# Antibody mutations against a DUF4160 domain-containing protein

Target, a DUF4160 domain-containing protein: MPTIRGFEKKKGFRFFFTSHDRGEEPHIHAEGSGGIMKVLLKDLSVEYSRGLTYSEERKILEIVERNRGFFIEEWRKFFKEK

Starting antibody Fv, numbered sequentially along each chain: VH: QVQLLESGAELARPGASVKLSCKASGYTFIFQPFQWVRQRPGQGLEWIGAIQPIIGKTRYSQKFKGKATLTADTSSSTASMQLSSLASEDSAVYYCARGTHLSAYWGQGTSVTVSS VL: DIQMTQSPSSLSASLGGKVTITCKANQDIRKWVAWYQHKPGKGPRLLIYYSDLLESGISSRFSGSGSGRDYSFSISNLEPEDAATYYCLQNKGSPLTFGGGTKLEIK

Predicted complex (target, then binder):
Amino acid sequence: MPTIRGFEKKKGFRFFFTSHDRGEEPHIHAEGSGGIMKVLLKDLSVEYSRGLTYSEERKILEIVERNRGFFIEEWRKFFKEK
Amino acid sequence: QVQLLESGAELARPGASVKLSCKASGYTFIFQPFQWVRQRPGQGLEWIGAIQPIIGKTRYSQKFKGKATLTADTSSSTASMQLSSLASEDSAVYYCARGTHLSAYWGQGTSVTVSS
Amino acid sequence: DIQMTQSPSSLSASLGGKVTITCKANQDIRKWVAWYQHKPGKGPRLLIYYSDLLESGISSRFSGSGSGRDYSFSISNLEPEDAATYYCLQNKGSPLTFGGGTKLEIK
């Protein structure tokens, strides 16, 4: 079972990354309303988006943008990228 | 594979306008903002502005407000910059780039030459 | 506006050596700095982002460090292909601003 690092919900979306993400480009998963999105923290590139409306995708990207530095530092702590 | 293909070189007279384009491929266009940067001969890189197609927002360096106008056409996956009231100091190479914070993906550059 | 003071403006170094380039911001930019390589006729190439994160596919010979207002970029084990102009970029706030650039020559 992968270990999950989850964050407090923001605007009804759950943000997280897992131990399976080790070695990948820093990114964040976001889920809500039965859908999920993977966003690279480098430039907010969307690797995939499934089951989310356009409005939900926009809201997620705005939240990730405001929290990019925080998510990058948490990624570093979780994987102890050194 | 991600590609940004810029339009061809422009030769213009002072006072004219030109429209530069940047056609994107290899990814979903609306998820990526576009940035524009220029380099005048013998000078460093200058940031011009950005457009975020998914939220429709534009931002400009103060120097380029009124000079540059950024647009995006999602049906053709093309970002464009119009430069107006051209002067000799606008002669430069103009680059488009992908990403909110400037990423690895840049166009090849478009030369604009303004001469009388 | 955030100003980036990059130094030196030029430098010359030997193959196999190491160089370090610095950028100082006029305010705390909280690691929102990237480093670019630029060669004539090509678009700029991202090397380092968020002060010290290596871009995918970039050699670990390139490295970055710093926080607050003071940032450094280094190239180790210099190769002929490293001859280029290098720029820092702050992307903490609008407008985005580049440092003045550092022209690196390999002798």

Every structure and binding outcome described here was computed rather than measured.

## Heavy T100→A, heavy H101→R and light D52→N

In CDR-H3, heavy T100 lay against target L44 and heavy H101 hydrogen-bonded to target R68, while light D52 formed a salt bridge with target R76. Replacing all three was predicted to be harmful, and the variant could not be placed reliably. Lost pairings or repulsion between arginines might have been responsible.

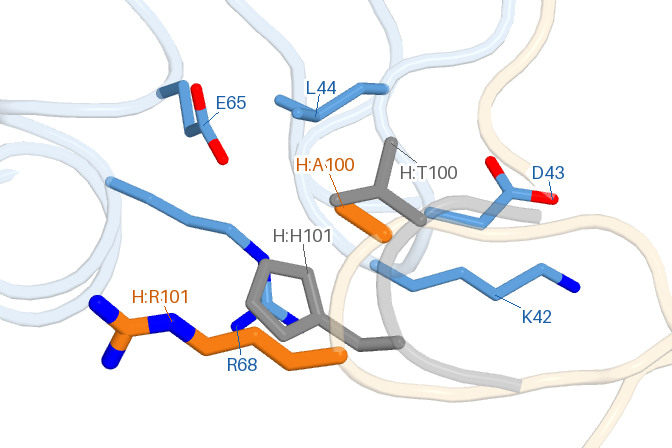
Heavy T100→A and H101→R near target L44 and R68, with old side chains gray, new ones orange and target residues blue. Here and below, any dashes link polar atoms that lie close in one sampled model; some don't hold up in repeat predictions, and the text doesn't count them.

## Light Y50→T

Light Y50, in CDR-L2, rested on target I72 and E73 and hydrogen-bonded to the latter. Threonine was predicted to impair binding. No dependable binding position emerged, probably because the short side chain could not replace the ring's reach along this helix.

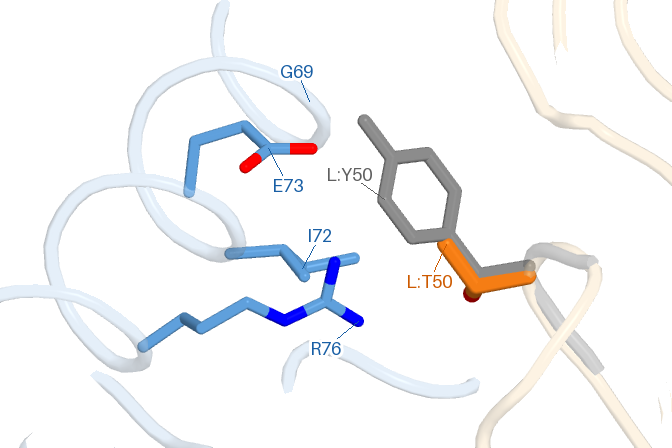
Light Y50→T, overlaid on the earlier pose, near target I72 and E73.

## Heavy I55→H

Heavy I55, in CDR-H2, leaned on target R58. Histidine was predicted to be neutral and was not kept. It touched the same arginine, suggesting that this contact tolerated different chemistries.

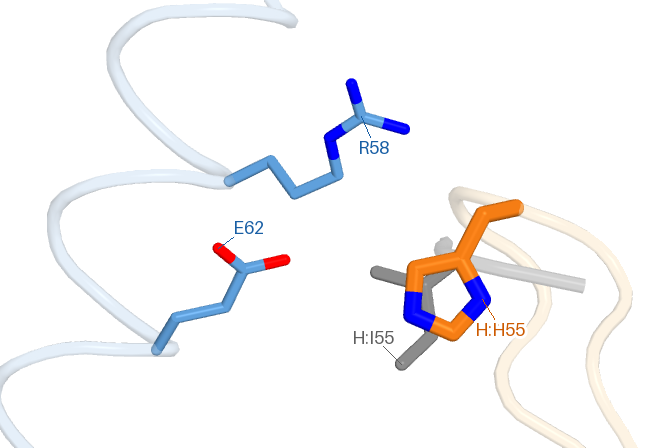
Heavy I55→H beside target R58 and E62.

## Heavy F31→H and G56→D

Heavy F31, in CDR-H1, contacted target V46 and E57; heavy G56 had no stable partner. The pair was predicted to improve binding greatly, giving a new best design so far.

Heavy H31 sat against target Y54, while heavy D56 made no lasting contact. Heavy F29 gained packing with target M37 and V46, and the heavy P53 backbone hydrogen-bonded to target Y54. The loops may have settled more favorably, though neither mutation was tested alone.

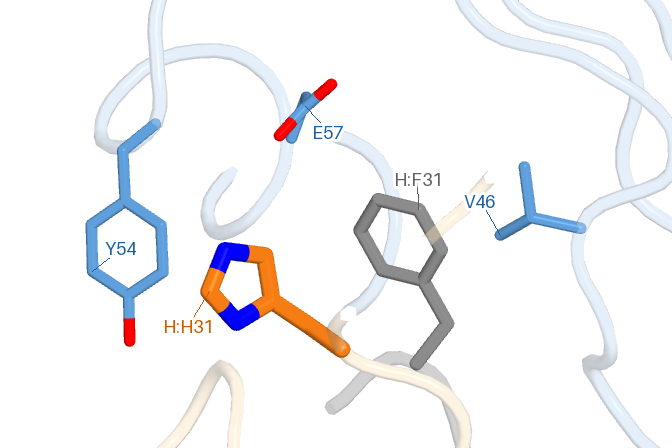
Heavy F31→H among target V46, Y54 and E57.

## Heavy F29→Y and Q52→W

Heavy F29 nestled among target M37, V46, S49, E57 and L61, whereas heavy Q52 only grazed target E65. This variant was predicted to be deleterious. Heavy Y29 added a hydrogen bond to target E57, but heavy W52 found no partner, and hydrogen bonds to target V46 and Y54 disappeared. The added bulk may have displaced the loops.

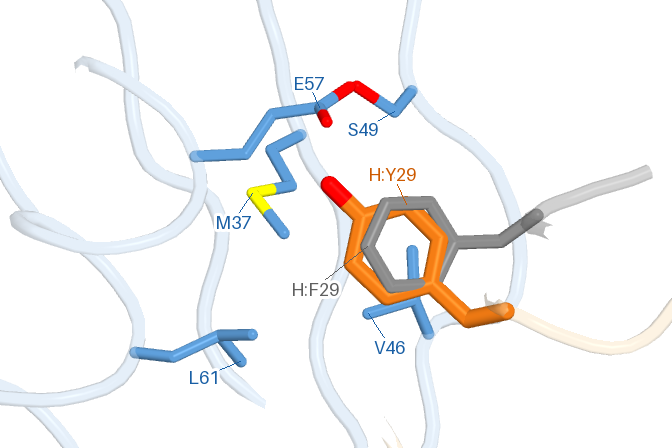
Heavy F29→Y near target M37, V46, E57 and L61.

## Heavy F29→I, I55→L and H101→Q

Besides the heavy F29 cluster, this variant altered heavy I55, against target R58 and E62, and heavy H101, against target L44, E65 and R68. It was predicted to be harmless and was not adopted. Heavy I29 touched target E47 instead, heavy L55 additionally reached target L61, and heavy Q101 hydrogen-bonded to target R68. Gains and losses may have cancelled.

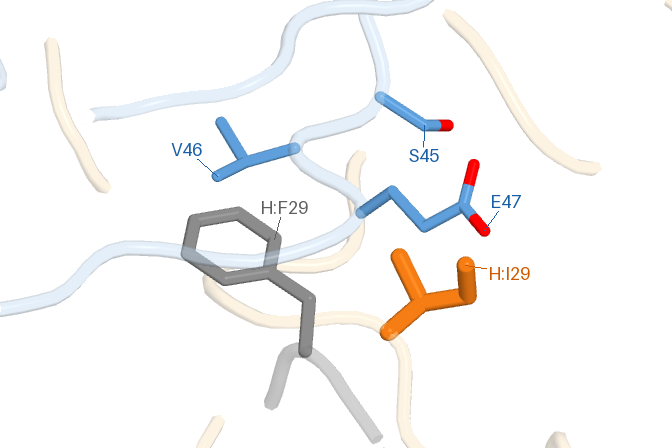
Heavy F29→I near target V46 and E47, with the old binder overlaid on the new pose.

## Heavy I54→P

Heavy I54 spanned target Y54, E57, R58 and L61, and its backbone hydrogen-bonded to that tyrosine. The mutation was predicted to be harmful. Proline kept only the packing against target Y54. Its rigid ring and missing backbone NH probably suited this helix-facing position poorly.

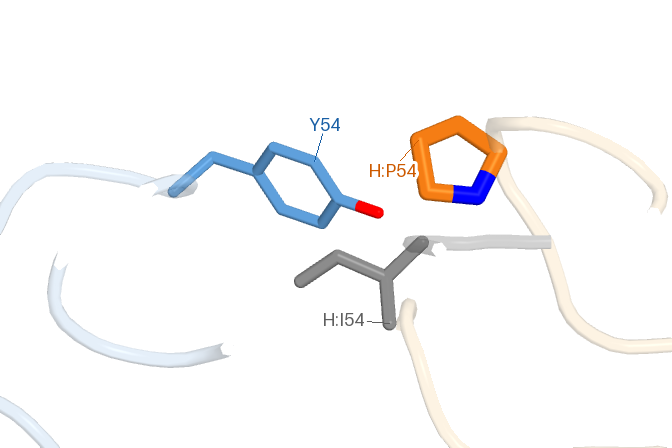
Heavy I54→P beside target Y54, with the old binder overlaid on the new pose.

## Light K31→S

Light K31, in CDR-L1, held its positive charge near target R76. Serine was predicted to be neutral, so lysine stayed. The new residue had no consistent contact, and the repulsion it removed may have cost little.

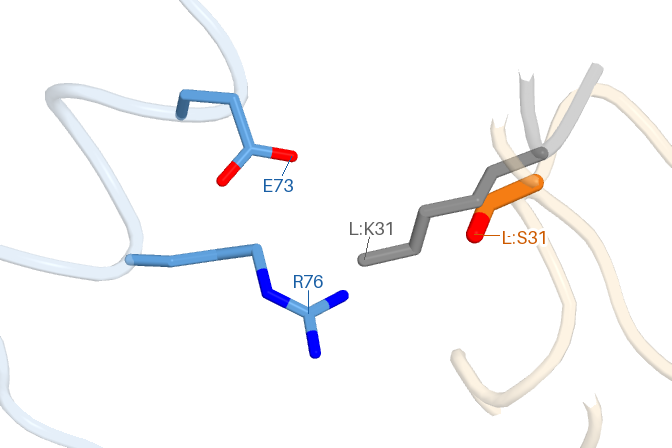
Light K31→S near target E73 and R76.

## Heavy S103→D

Heavy S103, in CDR-H3, had no regular contact with the target. Aspartate was predicted to impair binding severely, leaving the antibody's placement uncertain. The contacts did not explain this; the charge may have disturbed the loop or repelled target D43.

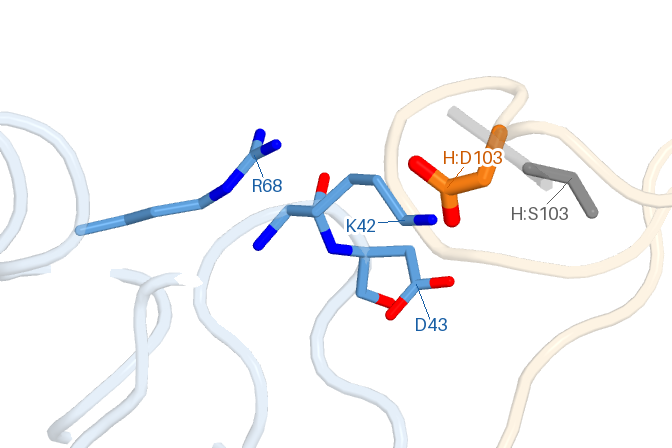
Heavy S103→D near target K42, D43 and R68.

## Heavy L102→G

Heavy L102 pressed against target K42. Removing its side chain was predicted to be beneficial, and the variant became the best design so far. Heavy G102 formed a backbone-to-backbone hydrogen bond with target K42, while heavy H31 traded target Y54 for V46 and E57. Glycine's small size and flexibility probably let CDR-H3 approach the target loop more closely.

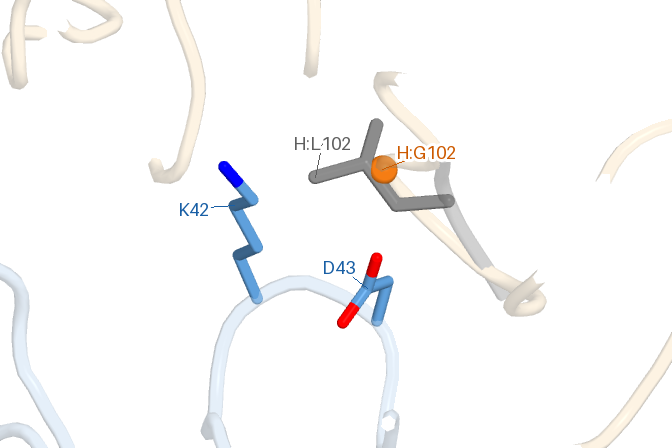
Heavy L102→G beside target K42 and D43.

## Heavy Q32→I and light D52→Y

Heavy Q32 hydrogen-bonded to the backbone of target V46, and light D52 paired with target R76. Together, the mutations were predicted to be deleterious. Heavy I32 lost touch with the target, and light Y52 merely lay against the arginine. Either lost polar interaction could have accounted for the decline.

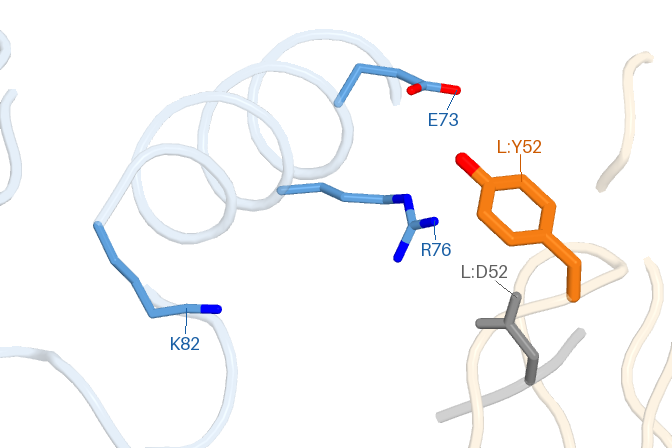
Light D52→Y near target E73, R76 and K82.

## Light E55→Y

Light E55 formed a salt bridge with target K42 but also sat near the like-charged target E25. Tyrosine was predicted to impair binding. It contacted both residues, yet the salt bridge was apparently worth more than the new packing and relief from repulsion.

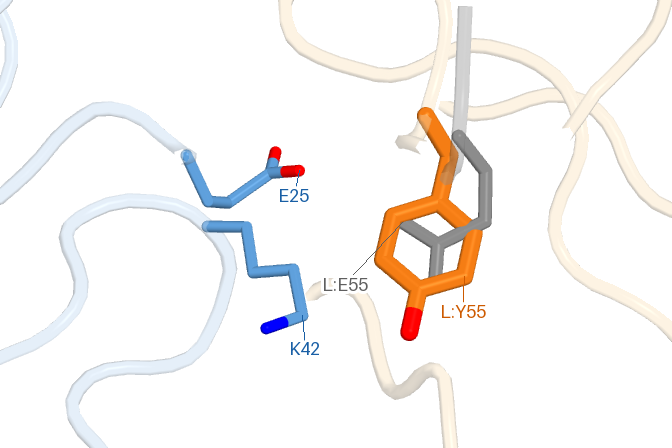
Light E55→Y beside target E25 and K42.

## Light Y50→F

Light Y50 still covered target I72 and hydrogen-bonded to target E73. Removing just its hydroxyl was predicted to be harmful. Phenylalanine kept the isoleucine contact but lost the glutamate. Since threonine also fared worse, the position seemed to need a hydroxyl held out on a ring.

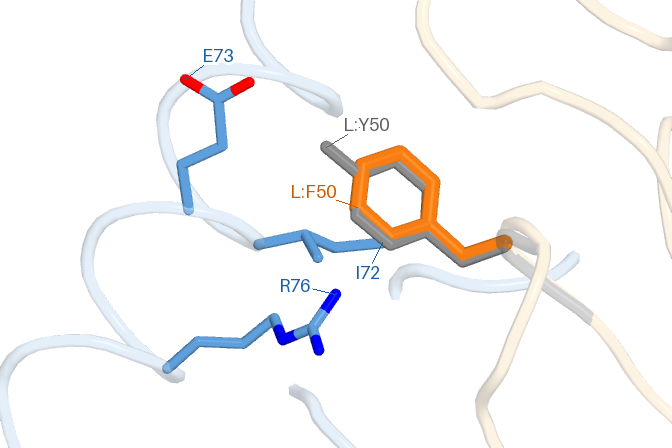
Light Y50→F near target I72, E73 and R76.

## Heavy Y27→K, I54→E and R98→L

Heavy Y27 had no firm contact, heavy I54 touched target E57, and heavy R98 brushed target D43 and S45. The combination was predicted to be strongly deleterious.

Heavy K27 skimmed target V46 and E47, and heavy L98 had no partner. Heavy E54 met target R58 and hydrogen-bonded to target Y54, but heavy H31 and Q32 lost contacts with target V46. An acid near target E57 may have shifted the pose, although no mutation could be singled out.

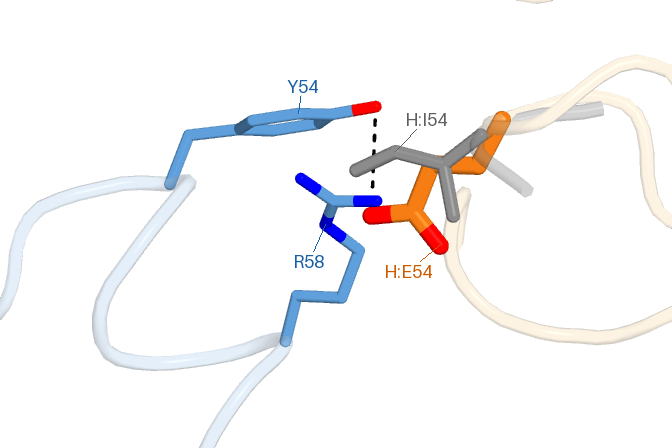
Heavy I54→E near target Y54 and R58, with the old binder overlaid on the new pose.

## Heavy T100→Y

Heavy T100 made a backbone-to-backbone hydrogen bond with target D43. Tyrosine was predicted to be helpful and was carried into the best design so far. The same bond remained and no new contact appeared, so the contacts left the gain unexplained.

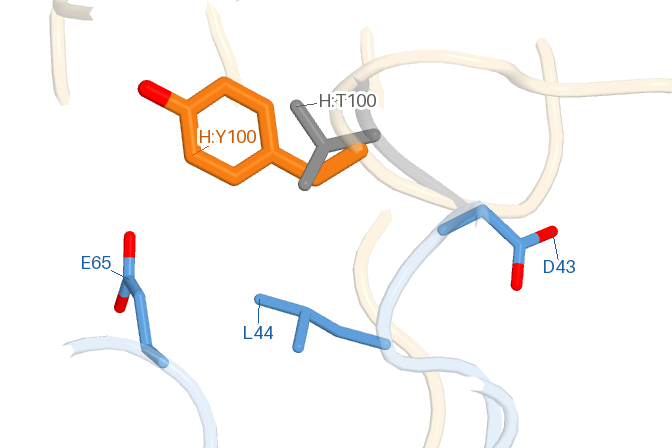
Heavy T100→Y near target D43, L44 and E65.

## Heavy I54→L, I55→L and H101→G

Heavy I54 touched target Y54 and E57, heavy I55 touched target E62, and heavy H101 lay on target L44 and hydrogen-bonded to R68. This variant was predicted to improve binding and became the best design so far.

Both leucines added contact with target R58, and heavy K57 gained a salt bridge with target E65. Heavy G101 had no persistent partner, and heavy G102 lost its bond to target K42. A closer fit along the helix may have outweighed these losses, but the individual contributions were not separated.

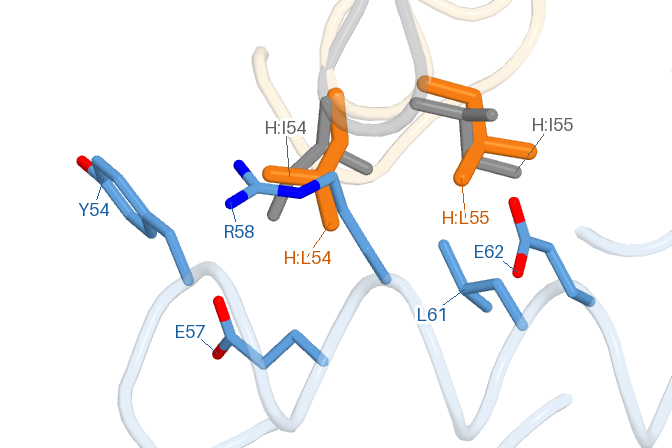
Heavy I54→L and I55→L along target Y54, E57, R58 and E62.

## Heavy Y27→K

Heavy Y27 now lightly touched target E47. Lysine alone was predicted to be neutral and was not retained. It formed a salt bridge with that glutamate, perhaps too exposed to water to add much. This hinted that the earlier triple mutant had suffered from its other mutations.

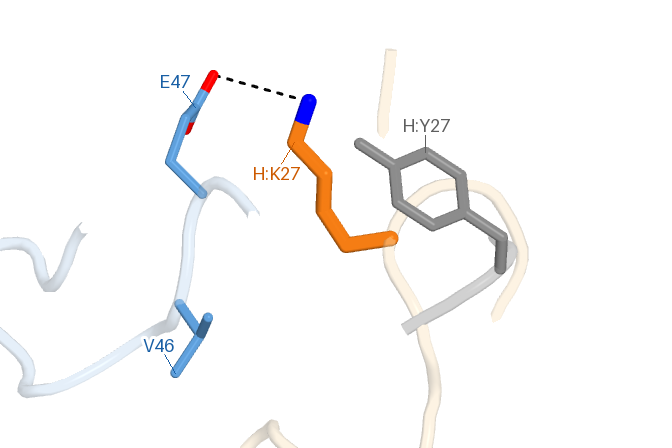
Heavy Y27→K near target V46 and E47, with the old binder overlaid on the new pose.

## The best design and what the target favors

The best design overall: VH: QVQLLESGAELARPGASVKLSCKASGYTFIHQPFQWVRQRPGQGLEWIGAIQPLLDKTRYSQKFKGKATLTADTSSSTASMQLSSLASEDSAVYYCARGYGGSAYWGQGTSVTVSS VL: DIQMTQSPSSLSASLGGKVTITCKANQDIRKWVAWYQHKPGKGPRLLIYYSDLLESGISSRFSGSGSGRDYSFSISNLEPEDAATYYCLQNKGSPLTFGGGTKLEIK

It carried heavy F31→H, I54→L, I55→L, G56→D, T100→Y, H101→G and L102→G, with the light chain unchanged. Its interface was modelled confidently, and it was predicted to bind far better than the starting design.

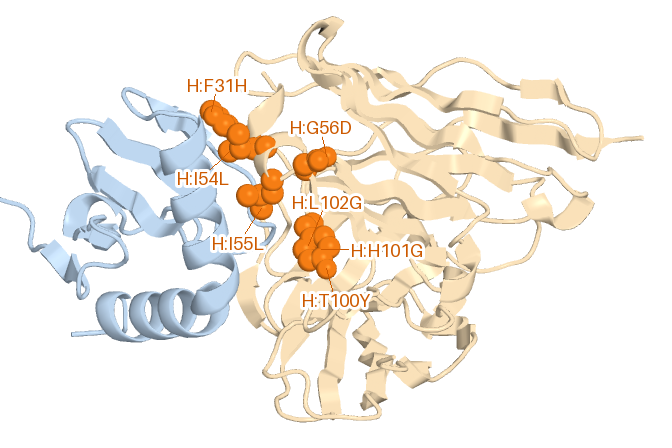
The final complex, with the target pale blue, the binder pale orange and side chains differing from the start as orange spheres.

Along the target helix from Y54 to E65, the predictions favored leucines at heavy 54 and 55, with positive heavy K57 and R59 meeting target E65. Beside them, polar heavy H31 and Q32 hydrogen-bonded to target E57 and the target V46 backbone. Near the target loop at K42 and D43, they favored tyrosine at heavy 100, glycine at heavy 102 and an acid at light 55.

The target helix from R68 to R76 was held by aromatic light W32 and Y50, the latter apparently needing its hydroxyl for target E73. Light D52 supplied the acid for target R76, though it was only ever replaced alongside other mutations.

The predictions argued against proline at heavy 54, aspartate at heavy 103, and trading the polar interactions of light Y50 or E55 for packing alone.